# Fitting a nanobody to an acidic surface on a CopG family protein

A surface rich in glutamate and aspartate is an awkward thing to cover. Its carboxylates are comfortable in water, and a binder must make up for whatever hydration it takes away. The site considered here, on a CopG family ribbon-helix-helix protein from unclassified Euryarchaeota, mixes such acids with nonpolar side chains across a mostly helical face. All the structures below are computed, as is every verdict on whether a mutation helps binding, harms it or leaves it alone.

Target sequence: MDTVKSLRLPDDLLKSVRYLAKRERLDESTAIRQLLALGTAEYAVRLYREGKITLNEAAELASVAPREMIDILLDHGVKGNITVSQARKALEYVLEAQASSHKTIHT

Starting nanobody (VHH): EVQLVESGGGVVQPGGSLRLSCAASGFLFMAYRMSWVRQAPGKGPEWVSAISPYGAVTYYADSVKGRFTISRDNSKNTLYLQMNSLRPEDTALYYCAKFKEPGGDSGLIISSQGTLVTVSS

The two are predicted to dock like this:
Amino acid sequence: MDTVKSLRLPDDLLKSVRYLAKRERLDESTAIRQLLALGTAEYAVRLYREGKITLNEAAELASVAPREMIDILLDHGVKGNITVSQARKALEYVLEAQASSHKTIHT
Amino acid sequence: EVQLVESGGGVVQPGGSLRLSCAASGFLFMAYRMSWVRQAPGKGPEWVSAISPYGAVTYYADSVKGRFTISRDNSKNTLYLQMNSLRPEDTALYYCAKFKEPGGDSGLIISSQGTLVTVSS
């Protein structure tokens, strides 16, 4: 579900977007979306680390499920607990399901 | 367009080692969780390992835990799989895979080519 938003962007920011797009071989729209995804995840981690938001709030901010937010937090050095095991099992389920249904694997 | 190109497969004796590489392009590599999937002859695909975007969290199938190590170099857009103590049952085509979304729950994009690993005496 996409919403169109018109924004005026500074030339310096557009320059950074174009650099990333060229380096990673992306169109500019995709580059912007991927930078926003990275930035919202980083911001969610910062607020969570500072104790300003809950896990569920961080997950909503990063647009991910709570178990995925635990993974992101661990990736940034924020220590986990028993929920790491549950996140692992959920990822194993997703990985197995997607691997078995992917048509580009030729046997 | 997402491109994932594997290399490093070959023929090795049981107990041997191989290091697989996957060169990635067409997406912001550092933002995505990555995975290795394998398919043995006559079998369905099996996930092998996964690694978080920064590389701090790694996941392994029970069948490879303790023998395989996943890693990534975000400055080179490259994913690795170090395979030690290889067994005949590790014989498979090994595929590099990208999670569709940075969060990781939405599925995988798996390469079409793979790199063949054969373990036989």

Residues are numbered sequentially along each chain, with no antibody numbering scheme. In the starting model, the nanobody's first binding loop, CDR1, lies against target Leu20, Glu24 and Gln34. CDR2 gathers around target Asp75, and CDR3 reaches target Glu68. Each candidate is made from the incumbent, the best design so far, and compared with it. Mutations always refer to the nanobody.

Candidate 1. A31V, in CDR1, scores below the incumbent. The nanobody's Ala31 has no consistent contact with the target, and with the branched valine in its place the complex cannot be modelled reliably. There are therefore no new contacts to explain the drop.

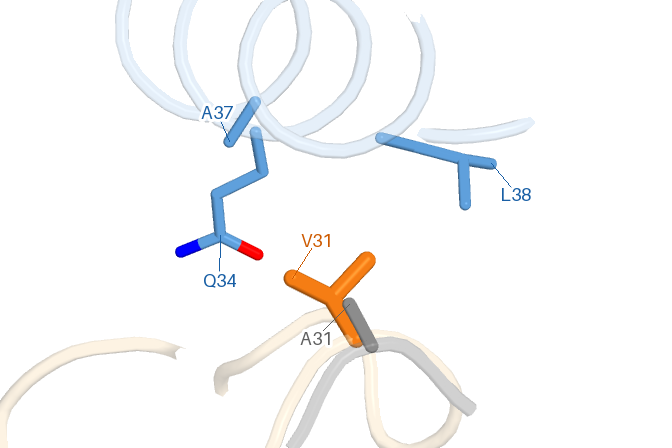
A31V near target Gln34, Ala37 and Leu38, with the old side chain in gray, the new one in orange and the target's residues in blue. Here and below, any dashes link polar atoms that lie close in one sampled model; the description keeps to bonds found in a majority of the models.

Candidate 2. G55K puts a lysine into CDR2 and scores below the incumbent. Binder Gly55 hydrogen-bonds to target Asp75 through its backbone. A positive charge beside that acid looks attractive on paper, but the lysine variant has no dependable binding pose. The loop may need a backbone shape that glycine adopts more easily.

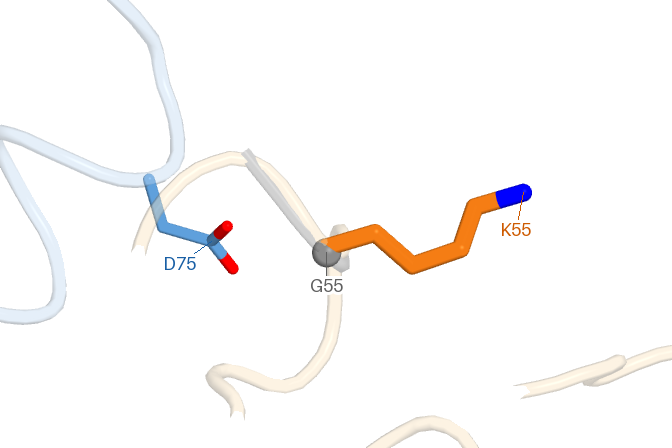
G55K beside target Asp75.

Candidate 3. With G107S in CDR3, the design scores below the incumbent. Binder Gly107 only grazes target Gln98, and the serine version cannot be placed on the target with confidence. So little direct contact is at stake that an effect on loop shape is a reasonable guess.

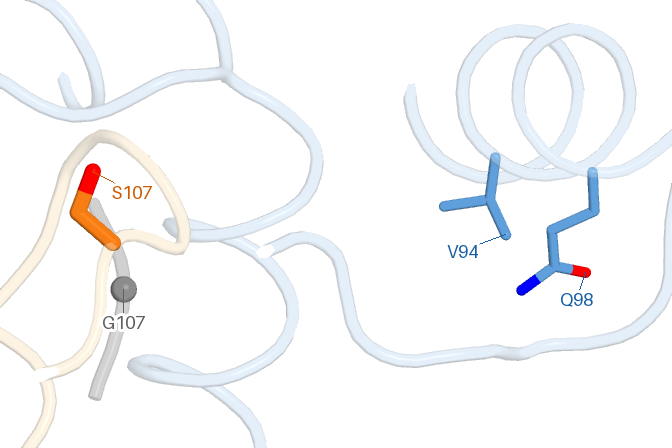
G107S with target Val94 and Gln98.

Candidate 4. S52Y, in CDR2, scores above the incumbent and replaces it. Binder Ser52 rests against target Asp75 and hydrogen-bonds to it. Tyrosine reaches farther, bonding to target Asp71 while lying against both aspartates. Elsewhere, binder Ala31 meets target Leu38, binder Tyr54 meets target Glu42, and the backbone of binder Val57 bonds to target Asp75, though binder Arg33 loses its salt bridge to target Asp71. The ring probably helps by covering more of the helix while still offering a polar partner to an acid.

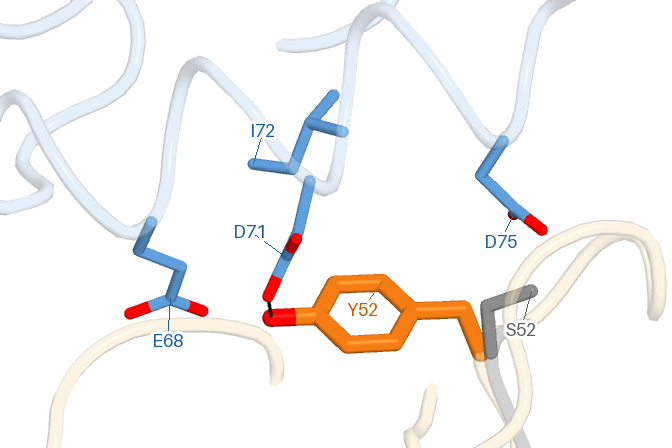
S52Y among target Glu68, Asp71, Ile72 and Asp75.

Candidate 5. A31V+Y32F+G103F+G104S changes CDR1 and CDR3 together and scores above the incumbent, so all four mutations are carried forward. In CDR1, Val31 keeps alanine's contact with target Leu38, while Phe32 stays against target Gln34 without tyrosine's hydrogen bond. In CDR3, Ser104 bonds to target Glu68, as the glycine backbone did. The largest change in contacts is at binder position 103, where a glycine that skims target Val64 and Glu68 becomes a ring nestled against target Leu38, Ala41 and Ile72.

Covering that nonpolar patch is an appealing explanation, but the pose also moves, and this comparison cannot divide the credit. A31V, unfavorable alone in the starting design, may simply be a passenger.

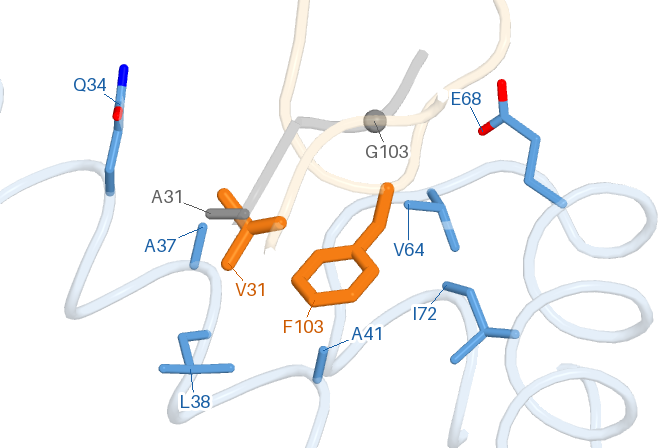
G103F and A31V with target Gln34, Ala37, Leu38, Ala41, Val64, Glu68 and Ile72.

Candidate 6. Trimming a CDR2 side chain with V57A gives a design that scores below the incumbent. Binder Val57 touches both Leu74 and Asp75 on the target. Alanine retains the aspartate contact and the backbone hydrogen bond to it, but no longer reaches the leucine. The nanobody also shifts, and CDR3 loses contacts with target Lys89 and Tyr93. Valine's two methyl groups seem to provide useful nonpolar contact beside the hydrogen bonds.

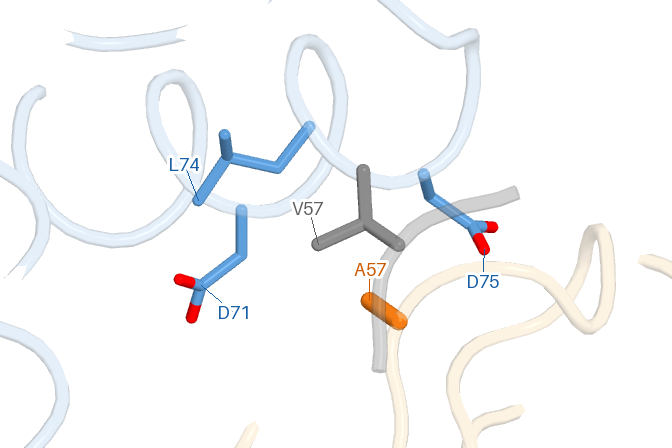
V57A next to target Asp71, Leu74 and Asp75.

Candidate 7. F103G returns one CDR3 position to glycine, and the result scores below the incumbent. Packing against target Leu38, Ala41 and Ile72 disappears, leaving faint contact with target Val64 and Glu68. As the pose adjusts, binder Arg33 switches its salt bridge from target Asp71 to Glu68. Because the other three mutations from candidate 5 remain, this comparison isolates the phenylalanine and shows that it contributes, most likely by shielding the nonpolar patch from water.

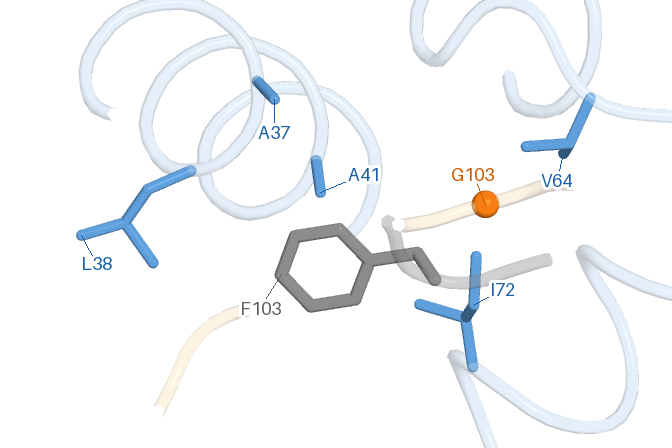
F103G with target Ala37, Leu38, Ala41, Val64 and Ile72.

Candidate 8. F27T+P53N+Y54E+D105E, spread over all three loops, scores below the incumbent. Binder position 27 stays at the fringe of the interface, and binder Asn53 adds a backbone hydrogen bond to target Asp75. Replacing binder Tyr54 removes a hydrogen bond to target Glu42 and contact with target His76, and sets a negative charge near that same glutamate. Binder Glu105 remains close to target Glu68 but lacks aspartate's salt bridge to target Lys89 and its contact with target Tyr93. Adding acid to an acidic interface is a plausible cause, though with four mutations and an altered pose, none can be singled out.

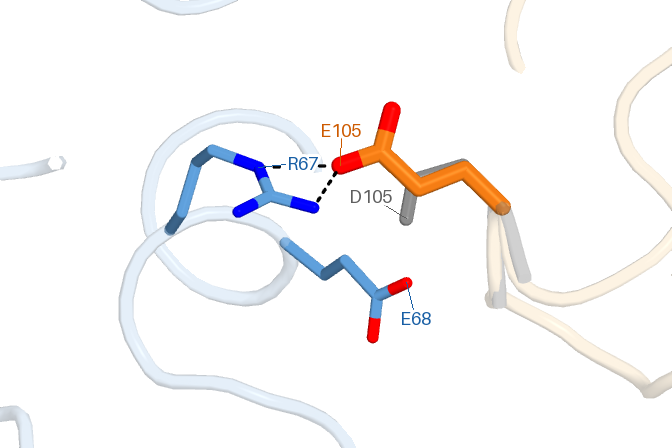
D105E near target Arg67 and Glu68, with the old binder superimposed on the new pose.

Candidate 9. F103K, in CDR3, scores far below the incumbent. The lysine abandons the patch that phenylalanine covers and only brushes target Ala62, Ser63, Val64 and Glu68, forming no salt bridge. In the shifted complex, binder Ser104 also loses its hydrogen bond to target Glu68. However acidic the wider site may be, this spot appears to call for a nonpolar group.

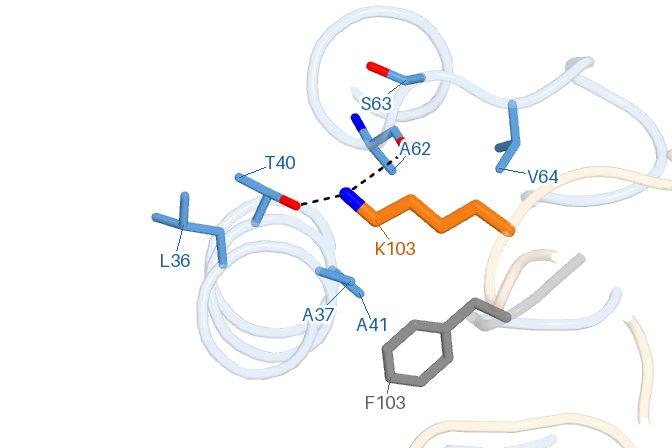
F103K with target Leu36, Ala37, Thr40, Ala41, Ala62, Ser63 and Val64.

Candidate 10. The CDR3 mutation S106Y scores about level with the incumbent and is not kept. Serine hardly touches target Glu68, and tyrosine adds only a glancing contact with target Gln98. The pose changes, bringing binder Trp47 and Tyr59 against the target's C-terminal region while CDR3 lets go of target Lys89 and Tyr93. These gains and losses may roughly cancel, and the new ring itself finds little to cover.

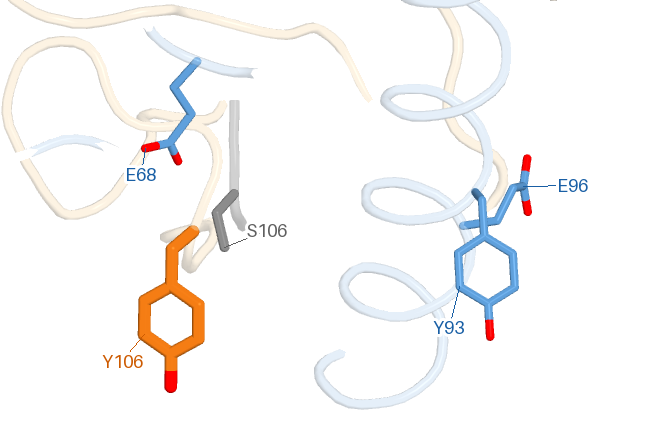
S106Y with target Glu68, Tyr93 and Glu96.

Candidate 11. Y52R brings an arginine into CDR2 and scores far below the incumbent. Binder Tyr52 lies across target Asp71 and Asp75 and bonds to the former. Arginine could in principle pair with either, yet no trustworthy pose emerges. Since tyrosine outranks both serine and arginine here, the fit of a rigid ring with a polar tip seems to matter more than length or opposite charge.

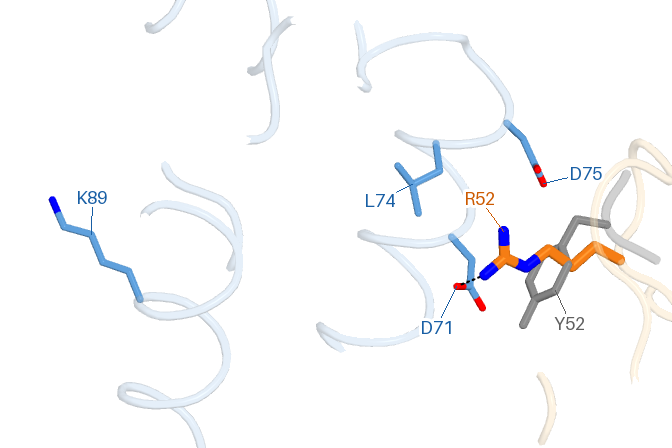
Y52R with target Asp71, Leu74, Asp75 and Lys89.

Candidate 12. The design carrying P102T, in CDR3, scores below the incumbent. Proline and threonine both rest on target Ala37, so the local contact does not explain the difference. The nanobody moves, however, separating its Met30 from target Leu38 and breaking the salt bridge between its Arg33 and target Asp71. Proline's restricted backbone may help hold the loop in position.

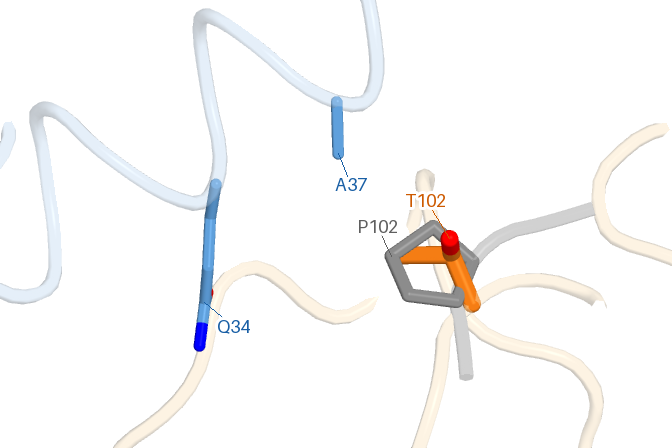
P102T beside target Gln34 and Ala37.

Candidate 13. G55I, in CDR2, scores far below the incumbent. The pose shifts, but the backbone hydrogen bond to target Asp75 survives, and the contacts offer no clear reason for so large a fall. A charged and a nonpolar replacement have now both fared poorly, which suggests that this turn needs glycine's small size or its unusual backbone angles.

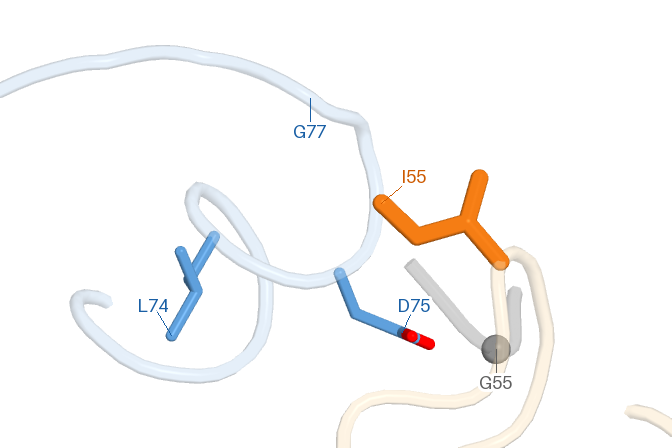
G55I near target Leu74, Asp75 and Gly77.

Candidate 14. D105L swaps a CDR3 acid for a nonpolar side chain and scores below the incumbent. Binder Asp105 has mixed surroundings: it forms a salt bridge with target Lys89 and touches target Tyr93, but sits near the like charges of target Glu68 and Asp71. Leucine removes the repulsion, keeps the backbone hydrogen bond to Glu68 and leans against that residue. It also forfeits both favorable side-chain contacts, and in the new pose binder Tyr59 loses its hydrogen bond to target Asp71. Those costs apparently outweigh the relief.

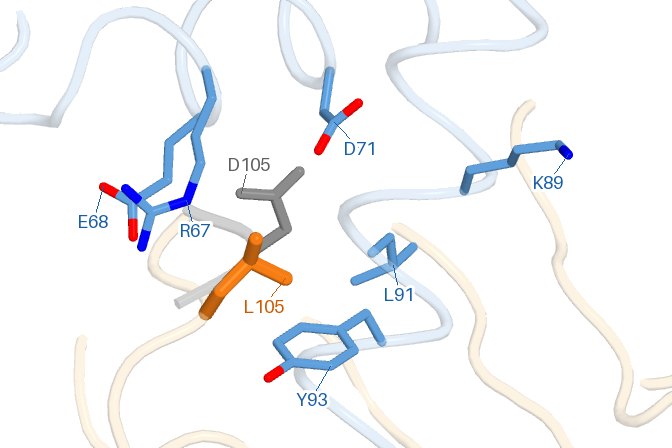
D105L among target Arg67, Glu68, Asp71, Lys89, Leu91 and Tyr93.

Candidate 15. D105G, at the same position, scores above the incumbent and takes its place. Glycine also gives up target Lys89 and Tyr93, retaining only the backbone hydrogen bond to target Glu68. The nanobody resettles, with its Arg33 pairing with target Glu68 instead of Asp71, and its Val57 gaining contact with that aspartate. Removing the charge cannot be the whole explanation, because leucine does that too. More likely, glycine relieves the repulsion without adding bulk, or lets the loop bend more comfortably.

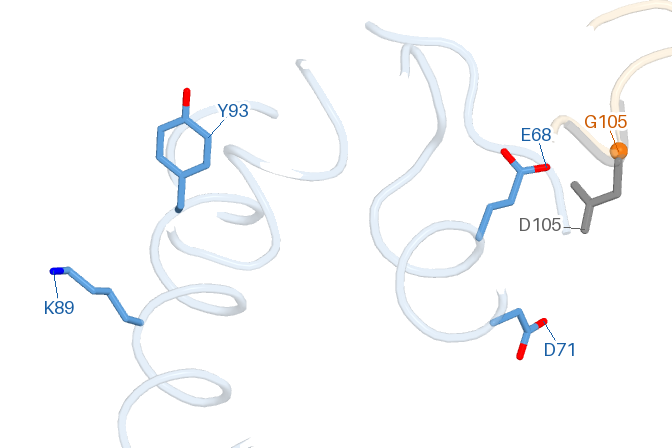
D105G with target Glu68, Asp71, Lys89 and Tyr93.

Candidate 16. F32L+P53N+F103L+S104N alters all three loops and scores far below the incumbent. Binder Leu32 scarcely reaches target Gln34, against which phenylalanine packs. Binder Leu103 touches target Ala41 and Ala62 but misses Leu38 and Ile72. Binder Asn53 gains a backbone bond to target Asp75, while binder position 104 is marginal before and after. Losing two aromatic rings probably thins the packing, but the pose moves as well, and no single mutation is isolated.

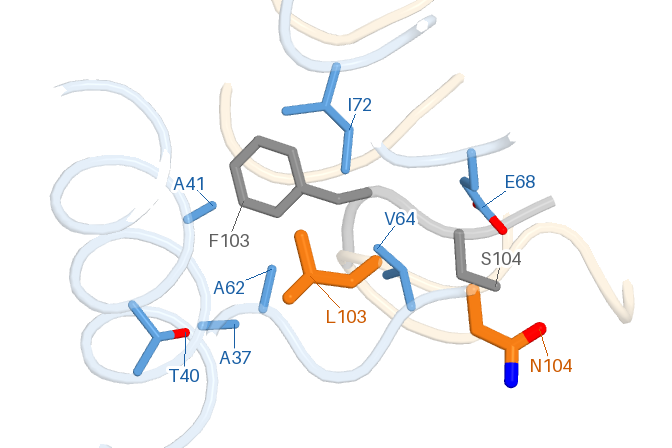
F103L and S104N with target Ala37, Thr40, Ala41, Ala62, Val64, Glu68 and Ile72.

The best design of the series is candidate 15, which carries A31V+Y32F+S52Y+G103F+G104S+D105G. It scores far above the starting nanobody, and its interface is predicted with confidence.

Final sequence: EVQLVESGGGVVQPGGSLRLSCAASGFLFMVFRMSWVRQAPGKGPEWVSAIYPYGAVTYYADSVKGRFTISRDNSKNTLYLQMNSLRPEDTALYYCAKFKEPFSGSGLIISSQGTLVTVSS

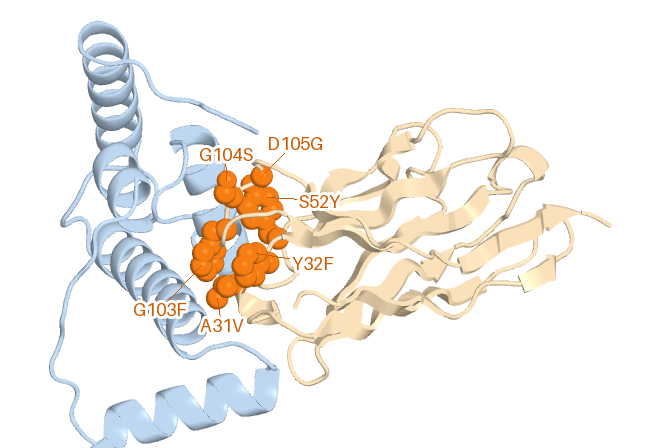
The whole final complex, with the target in pale blue, the nanobody in pale orange and the side chains that differ from the start as orange spheres.

On this target, the predictions favor meeting the acids mostly with neutral hydrogen-bonding groups. The backbone of binder residues 54 to 57 surrounds target Asp75, with glycine preferred at 55 and valine at 57 reaching target Leu74. Binder Tyr52 and Tyr59 bond to target Asp71, binder Tyr54 bonds to target Glu42, and binder Arg33 supplies a salt bridge to target Glu68. At binder position 105, which bonds to that same glutamate through its backbone, glycine is the best residue tried.

For the nonpolar part of the site, the models favor phenylalanine at binder position 103, covering target Leu38, Ala41 and Ile72, with binder Pro102 beside it on target Ala37. CDR1 extends the footprint: its Met30 and Val31 lie on target Leu38, its Leu28 on target Leu20 and its Phe32 on target Gln34, although their separate contributions to the final design are untested.

The predictions argue against replacing the binder's glycines at 55 and 107, shrinking its side chains at 57 and 103, and probably placing acids next to target Glu42 or Glu68. They also give no support to adding positive charge simply because the site is negative: lysine at binder position 55 or 103 and arginine at 52 all score below the uncharged residues they replace.